# Side-chain swaps in a minibinder against a bacterial transcriptional repressor

Target, a transcriptional repressor from the Terrabacteria group: MPVDQHAPAAGGATSAGHPHPGGGPAATDPAELLRARGLRVTAPRLAVLGAVGDLPHADAETVLRRAREAVPTVSVQAVYDVLHALTDVGILRRIEPAGHPARYERRVDDNHHHVVCRSCGAVDDVDCVIGEAPCLVPSSTSGFTVETAEVTFWGLCPACRSRATD

Starting minibinder, 80 residues long: QRIRFADTIVRRDGRPIPVRIRPLVPGLTPEIRFPARGRVTIDTRLEASDGSTLWARIPIYPPDDQEYRVRVRFRRRRRQ

Backbone model:
């Protein structure tokens, strides 16, 4: 009697905007996030965190322009240093699509993946919908420990696919 | 430091599907290229150059029905 589709997606186009992708909510106070990772709270760090939070998959140039709206005097070097530091401590994730500038996001530790348009370099998120099934299962007593796993898809975004006739 | 994929099977809806695995130079993460329409699973054994191994099951949920190239990258942690 009941249908065994365990996750029926009633594809609702009614709220189709670009919601903030969300496994790790950006609602966490940025100052608290910095302190939790042992970093002093500074204006450049807050500005960069805000910029990446507002602009999913921004490159460093875009982060700089937005950060300067909050801290007009922030240097290029300071922004790169902050991006590097925040990535090292796990607050940001850096995405490195081949042939395109590195991109940054605050969405970490939520088992999502990325799709890159092989034509224009646009990046979007792909959620792992399995839920509890681990992507990695150690099975050997002589095995190594995996720190991270990343899955990247290369395809065409809707705009580029519309232009391609093949 | 180098990781390779061995004994790799890609399945869609439980059935193996053909894949193209690019030959790789040791020390580079392999790239699996396959037509990934719908939901698939990669079952593979990861081998490091020091002889250690790990089994992985990687569920893949492409965002639409087009064919994709897929890269899976792993970073391993050295034991102390």
């Amino acid at each position: 009697m009941p249908v065994d589709q365990h996750a029926p997606a009633a594809g609702g186009a009614t709220s189709a905007g670009h919601p903030h992708p969300g496994g790790g909510p950006a609602a966490t106070d940025p100052a608290e996030l910095l302190r939790a990772r042992g970093l002093r709270v500074t204006a450049p760090r807050l500005a960069v965190l805000g910029a990446v939070g507002d602009l999913p998959h921004a490159d460093a140039e875009t982060v700089l322009r937005r950060a300067r709206e909050a801290v007009p005097t922030v240097s290029v070097q300071a922004v790169y240093d902050v991006l590097h530091a925040l990535t090292d401590v796990g607050i940001l994730r850096r995405i490195e699509p081949a042939g395109h500038p590195a991109r940054y996001e605050r969405r970490v530790d939520d088992n999502h993946h990325h799709v890159v348009c092989r034509s224009c370099g646009a990046v979007d998120d792909v959620d792992c919908v399995i839920g509890e099934a681990p992507c990695l299962v150690p099975s050997s007593t002589s095995g190594f420990t995996v720190e991270t796993a990343e899955v990247t898809f290369w395809g065409l975004c809707p705009a580029c696919r519309s232009r391609a006739t093949d | 430091q180098r990781i390779r994929f061995a004994d790799t099977i890609v399945r869609r809806d439980g059935r193996p599907i053909p894949v193209r695995i690019r030959p790789l130079v040791p020390g580079l993460t392999p790239e699996i290229r396959f037509p990934a329409r719908g939901r698939v699973t990669i079952d593979t054994r990861l081998e490091a150059s020091d002889g250690s191994t790990l089994w992985a099951r990687i569920p893949i949920y492409p965002p639409d029905d087009q064919e994709y190239r897929v890269r899976v990258r792993f970073r391993r942690r050295r034991r102390q």

The site centered on the target strand running from F144 to G155. The binder's fifth strand paired with it through backbone hydrogen bonds, while its fourth strand ran beside target residues C135 to S139. The loop joining these two binder strands lay near the target's V115, V126 and R161.

All structures and changes in binding described here are computational predictions, not experimental observations. Each variant was built on the best design so far and compared with it, and every swap was in the binder.

1. I58L + R71Q was predicted to improve binding. On the fourth strand, I58 had only grazed target V151, whereas leucine settled against target A149. On the fifth, position 71 kept its backbone bond to target T152, and glutamine formed a hydrogen bond with target W154, where arginine had simply rested. Binder R79 also gained contact with target G143. A better hydrophobic fit, the new bond or both may have helped, and the two swaps were carried forward.

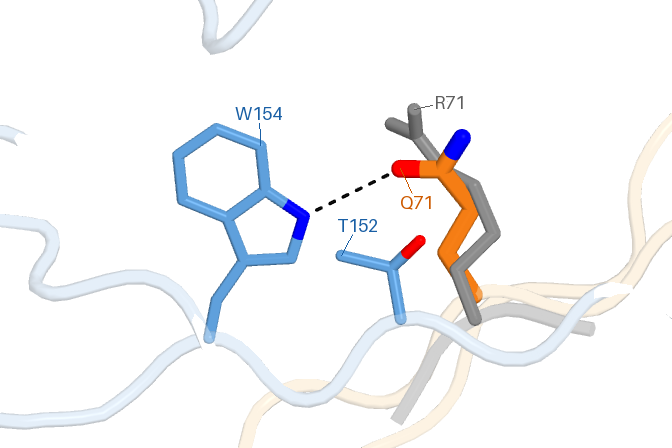
R71Q beside target T152 and W154, with the old side chain in gray, the new one in orange and the target's residues in blue. Throughout, dashed lines are the polar contacts of just the one model drawn; the discussion ignores those that don't recur across predictions.

2. R11W + F74W scored far below the best design so far. R11, on the first strand, had made no lasting contact with the target, while F74, on the fifth, had sat against target A149. The variant could not be placed reliably, so its contacts are unknown. Tryptophan may have been too bulky at 74, though an effect of R11W on the fold cannot be excluded.

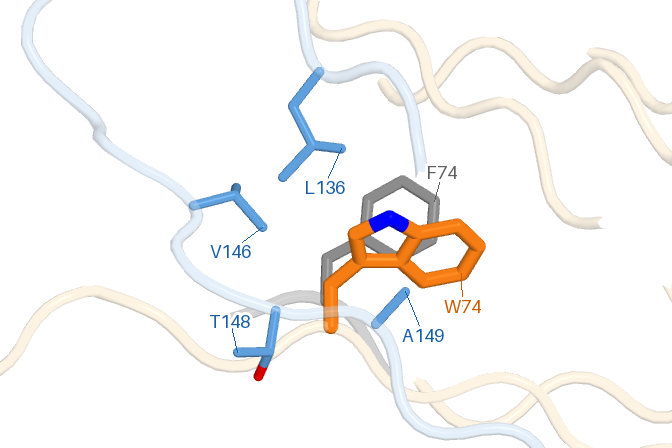
F74W among target L136, V146, T148 and A149.

3. With P62M + R69F + V72N, predicted affinity decreased sharply, and no dependable complex emerged. Loop residue P62 had touched target F153. On the fifth strand, R69 had met target W154 through both packing and a backbone bond, and V72 had rested on target V151. Putting polar asparagine against a valine was a plausible cost, as was losing a rigid proline, but the effects could not be separated.

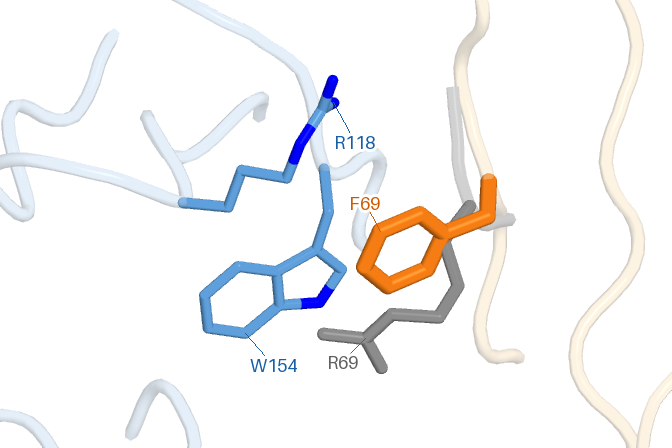
R69F near target R118 and W154.

4. L58I + P63S + Q71E was predicted to be strongly deleterious, leaving the binder's position uncertain. The swaps replaced the leucine against target A149, the loop proline nestled among target V115, V126 and F153, and the glutamine bonded to target W154. Small, polar serine would seem a poor match for that hydrophobic cluster. Since the starting design had formed a modelled complex with I58, that reversion alone was an unlikely explanation.

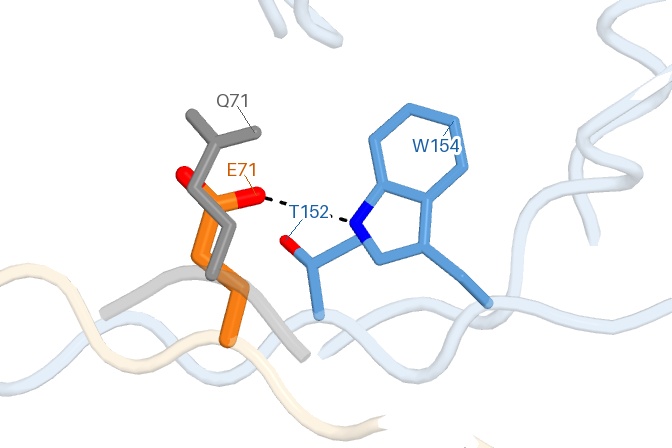
Q71E beside target T152 and W154.

5. For R22Y + A56V + L58I, predicted affinity was much lower, with no trustworthy binding arrangement. R22 had occupied a loop without steady target contact. On the fourth strand, A56 had brushed target L136, and L58 had leaned on target A149. Valine and isoleucine both branch close to the backbone and might together have crowded this strand, although there were no new contacts to check that idea against.

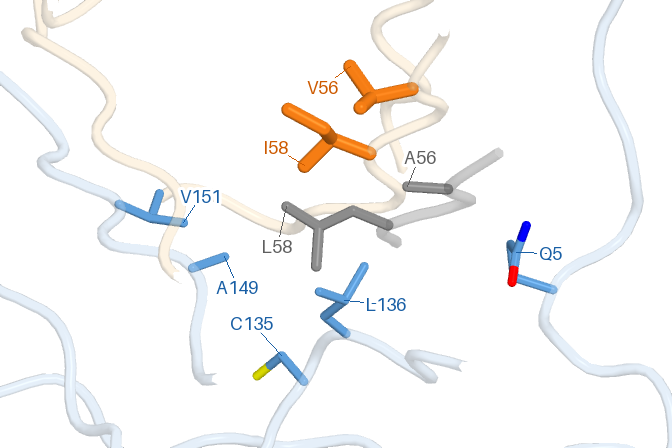
L58I and A56V with target residues including C135, L136, A149 and V151.

6. A48F + A56I + Y61R was predicted to impair binding. Isoleucine at 56 made fuller contact with target L136, so a branched side chain could fit there. However, phenylalanine on the third strand lost the contact A48 had made with target F144, and arginine only skimmed target V129, where loop residue Y61 had covered V129 and I130. Nearby packing also rearranged, with binder P62 leaving target F153. The losses apparently outweighed the gains, and the variant was dropped.

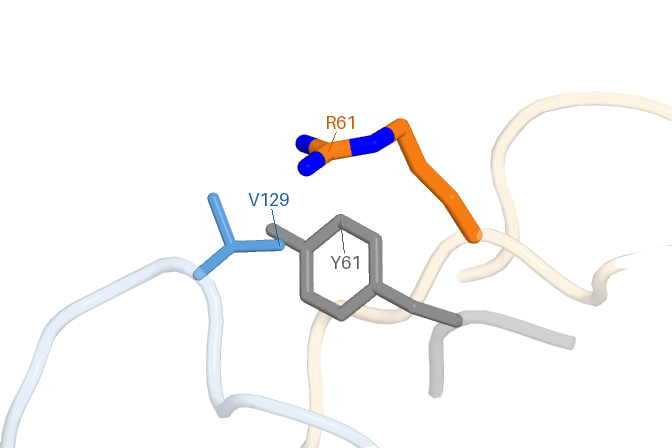
Y61R next to target V129.

7. Q66R + F74Y scored far below the best design so far and gave no reliable complex. In the loop, Q66 had lain against target G155 and hydrogen-bonded to the backbone of target L156, a geometry that the longer arginine might not reproduce. Tyrosine added a hydroxyl to the ring facing target A149. As with F74W, the result was consistent with limited room at 74, but neither swap was tested alone.

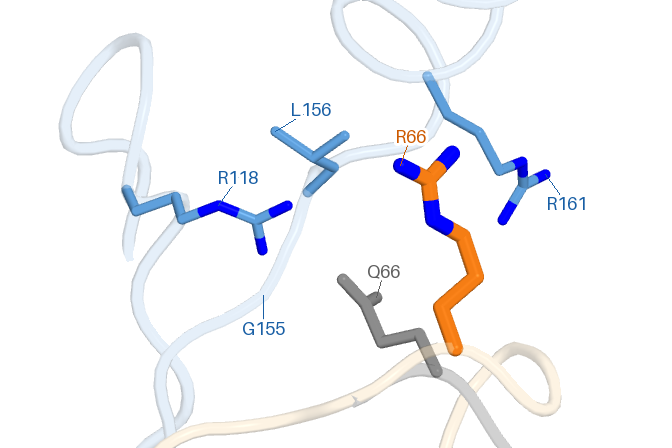
Q66R with target R118, G155, L156 and R161.

8. I3W + L46G + E67D was predicted to impair binding severely, and the binder found no clear placement. I3, on the first strand, had contacted target F144. L46, on the third, had lightly touched target F144 and V146, and loop residue E67 had just reached target R118 and W154. Tryptophan may have crowded the F144 patch, while glycine, which generally destabilizes strands, may have loosened the binder's own sheet.

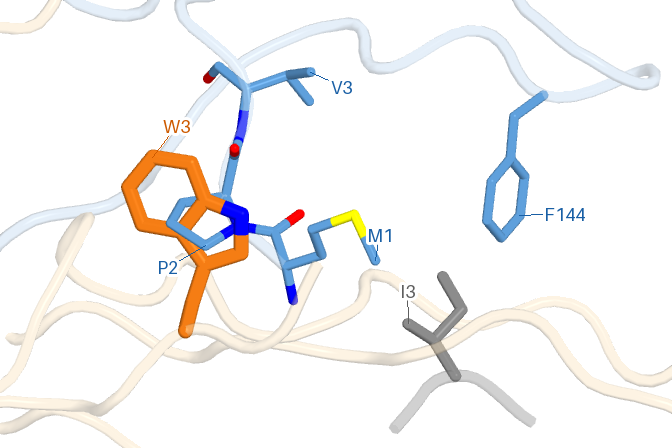
I3W with target M1, P2, V3 and F144.

9. With A56V + R73V, predicted affinity was far lower, and the complex was too uncertain to read. A56 had been in slight contact with target L136, and R73, on the fifth strand, had paired with the backbone of target E150. Valine can make the same backbone bond but offers no positive charge to that acidic neighbor. This may have mattered, although the contacts did not clearly explain so large a drop.

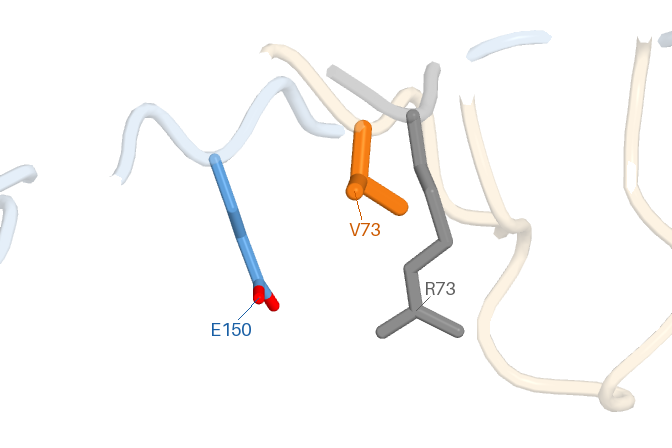
R73V across from target E150.

10. Y61Q + Y68F + R76L scored above the best design so far. On the fifth strand, R76 had contacted target F144, and leucine reached both F144 and V146, a natural match for two nonpolar residues. Phenylalanine at 68 kept tyrosine's contacts with target F153 and G155 but lost those with V115 and W154. Glutamine at 61 made only glancing contacts in place of tyrosine's packing against target V129 and I130. Binder R79 also gained a backbone bond to target G143. R76L offered the simplest explanation, though it was not isolated, and all three swaps were kept.

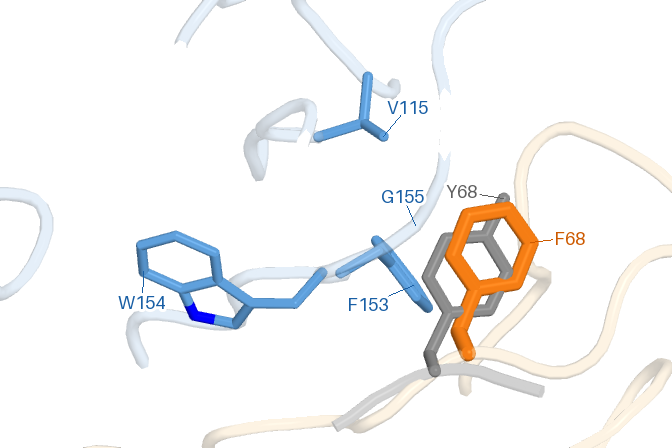
Y68F among target V115, F153, W154 and G155.

11. D65Q on its own was predicted to be highly deleterious. The loop aspartate had formed a salt bridge with target R161, whereas neutral glutamine merely brushed that residue and target G155 and L156. The hydrogen bond from binder Q71 to target W154 also disappeared, and new contacts from binder R75 and R77 to target E147 did not compensate. As a single swap, this pointed fairly directly to the value of a negative charge facing R161.

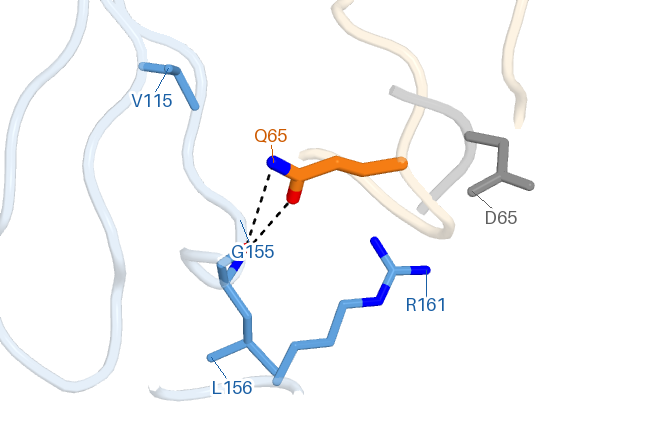
D65Q with target V115, G155, L156 and R161.

12. With L46K alone, predicted affinity decreased steeply. Leucine had sat at the fringe of target F144 and V146, and lysine made no stable target contact. The binder shifted, bringing its P59 against target C128, V129 and C135 and pulling its L58 off target A149. Together with the variant containing L46G, this suggested that leucine supported the binder's shape behind the interface despite touching the target so little.

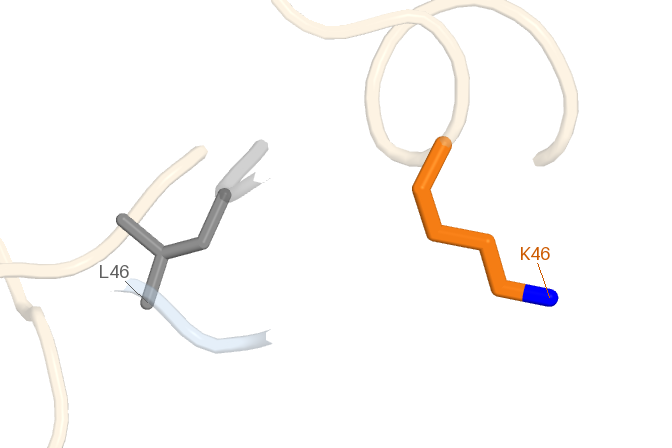
L46K in the binder, with no target residue near enough to be drawn.

13. R57V + P59F + P63F scored far below the best design so far. The fourth strand changed partners: the backbone bond from position 57 moved from target C135 to V137, and F59 bonded to C135, whereas P59 had rested on target V129. F63 touched the same hydrophobic cluster as proline had, but binder P62 lost target F153 and binder L58 lost target A149. The two prolines may have held a backbone shape that positioned their neighbors.

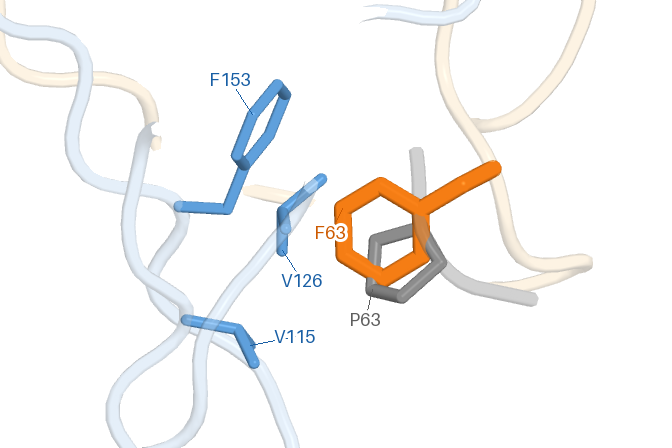
P63F against target V115, V126 and F153.

14. R57L + I60E was predicted to impair binding greatly, with no credible placement on the target. Both swaps lay on the fourth strand, where R57 had touched target C135 and bonded to its backbone, and I60 had covered target V151 and F153. Burying a charged glutamate against that nonpolar surface would probably be costly, though the loss of R57 may also have contributed.

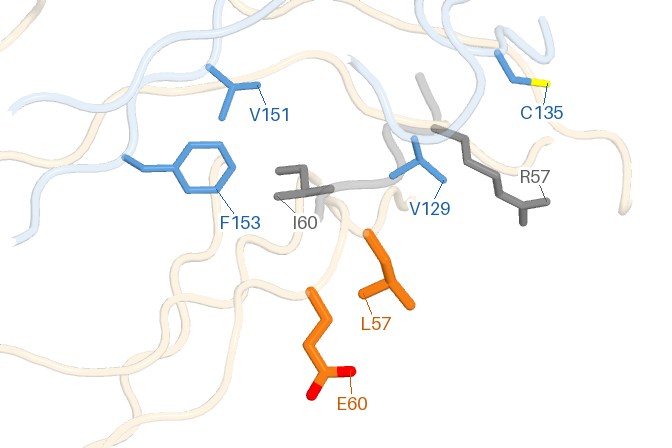
R57L and I60E with target V129, C135, V151 and F153.

15. With W55R alone, predicted affinity increased. On the fourth strand, tryptophan had bonded to the backbone of target V137 and rested on target S139. Arginine instead made backbone bonds with target S139 and S140. Nearby, binder T53 paired with target S142, binder S52 reached target F144 and binder L54 met target T141. Because the new bonds ran through the backbone, the benefit probably came from longer strand pairing more than from charge. The swap was kept.

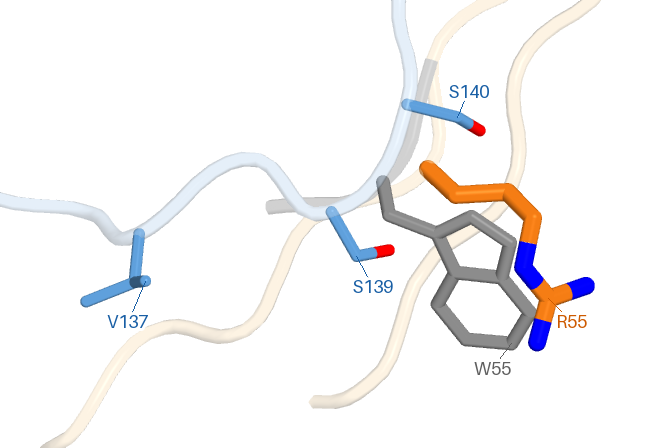
W55R alongside target V137, S139 and S140.

The best design overall was variant 15, which carried W55R + I58L + Y61Q + Y68F + R71Q + R76L. Its predicted affinity was far higher than that of the starting design, and its interface was modelled with confidence.

Final sequence: QRIRFADTIVRRDGRPIPVRIRPLVPGLTPEIRFPARGRVTIDTRLEASDGSTLRARLPIQPPDDQEFRVQVRFRLRRRQ

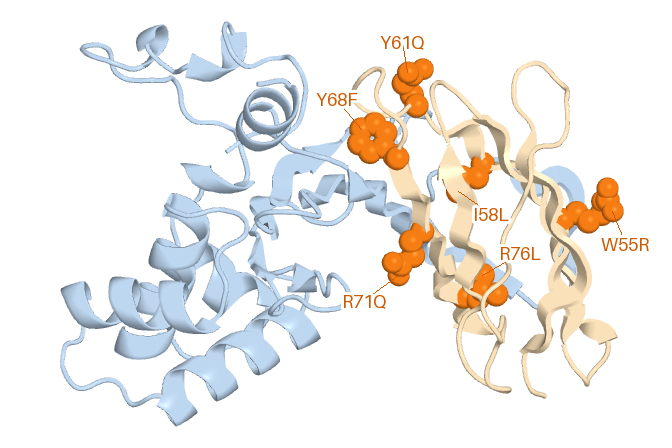
The whole final complex, with the target in pale blue, the binder in pale orange and side chains that differ from the start as orange spheres.

Against this target, the predictions favor a binder that pairs two strands with the target's backbone: positions 53 to 57 along target V137 to S142, and 69 to 77 along target T145 to W154. Within those strands, arginine was preferred to tryptophan at 55, and glutamine at 71 was part of a favorable pair of swaps. Nonpolar side chains supply much of the packing, with binder L58 and F74 on target L136 and A149, binder I60, F68, V70 and V72 over target V151 and F153, and binder I3, A48 and L76 around target F144. In the loop, the favored design has prolines at 62 and 63, glutamine at 66, and aspartates at 64 and 65 facing target R161.

The clearest things to avoid, each predicted from a single swap, are removing the negative charge at 65 and replacing the leucine at 46 with a charged residue. The combined swaps argue more tentatively against polar side chains at 60, 63 and 72, rings larger than phenylalanine at 74, and replacing the prolines at 59, 62 and 63.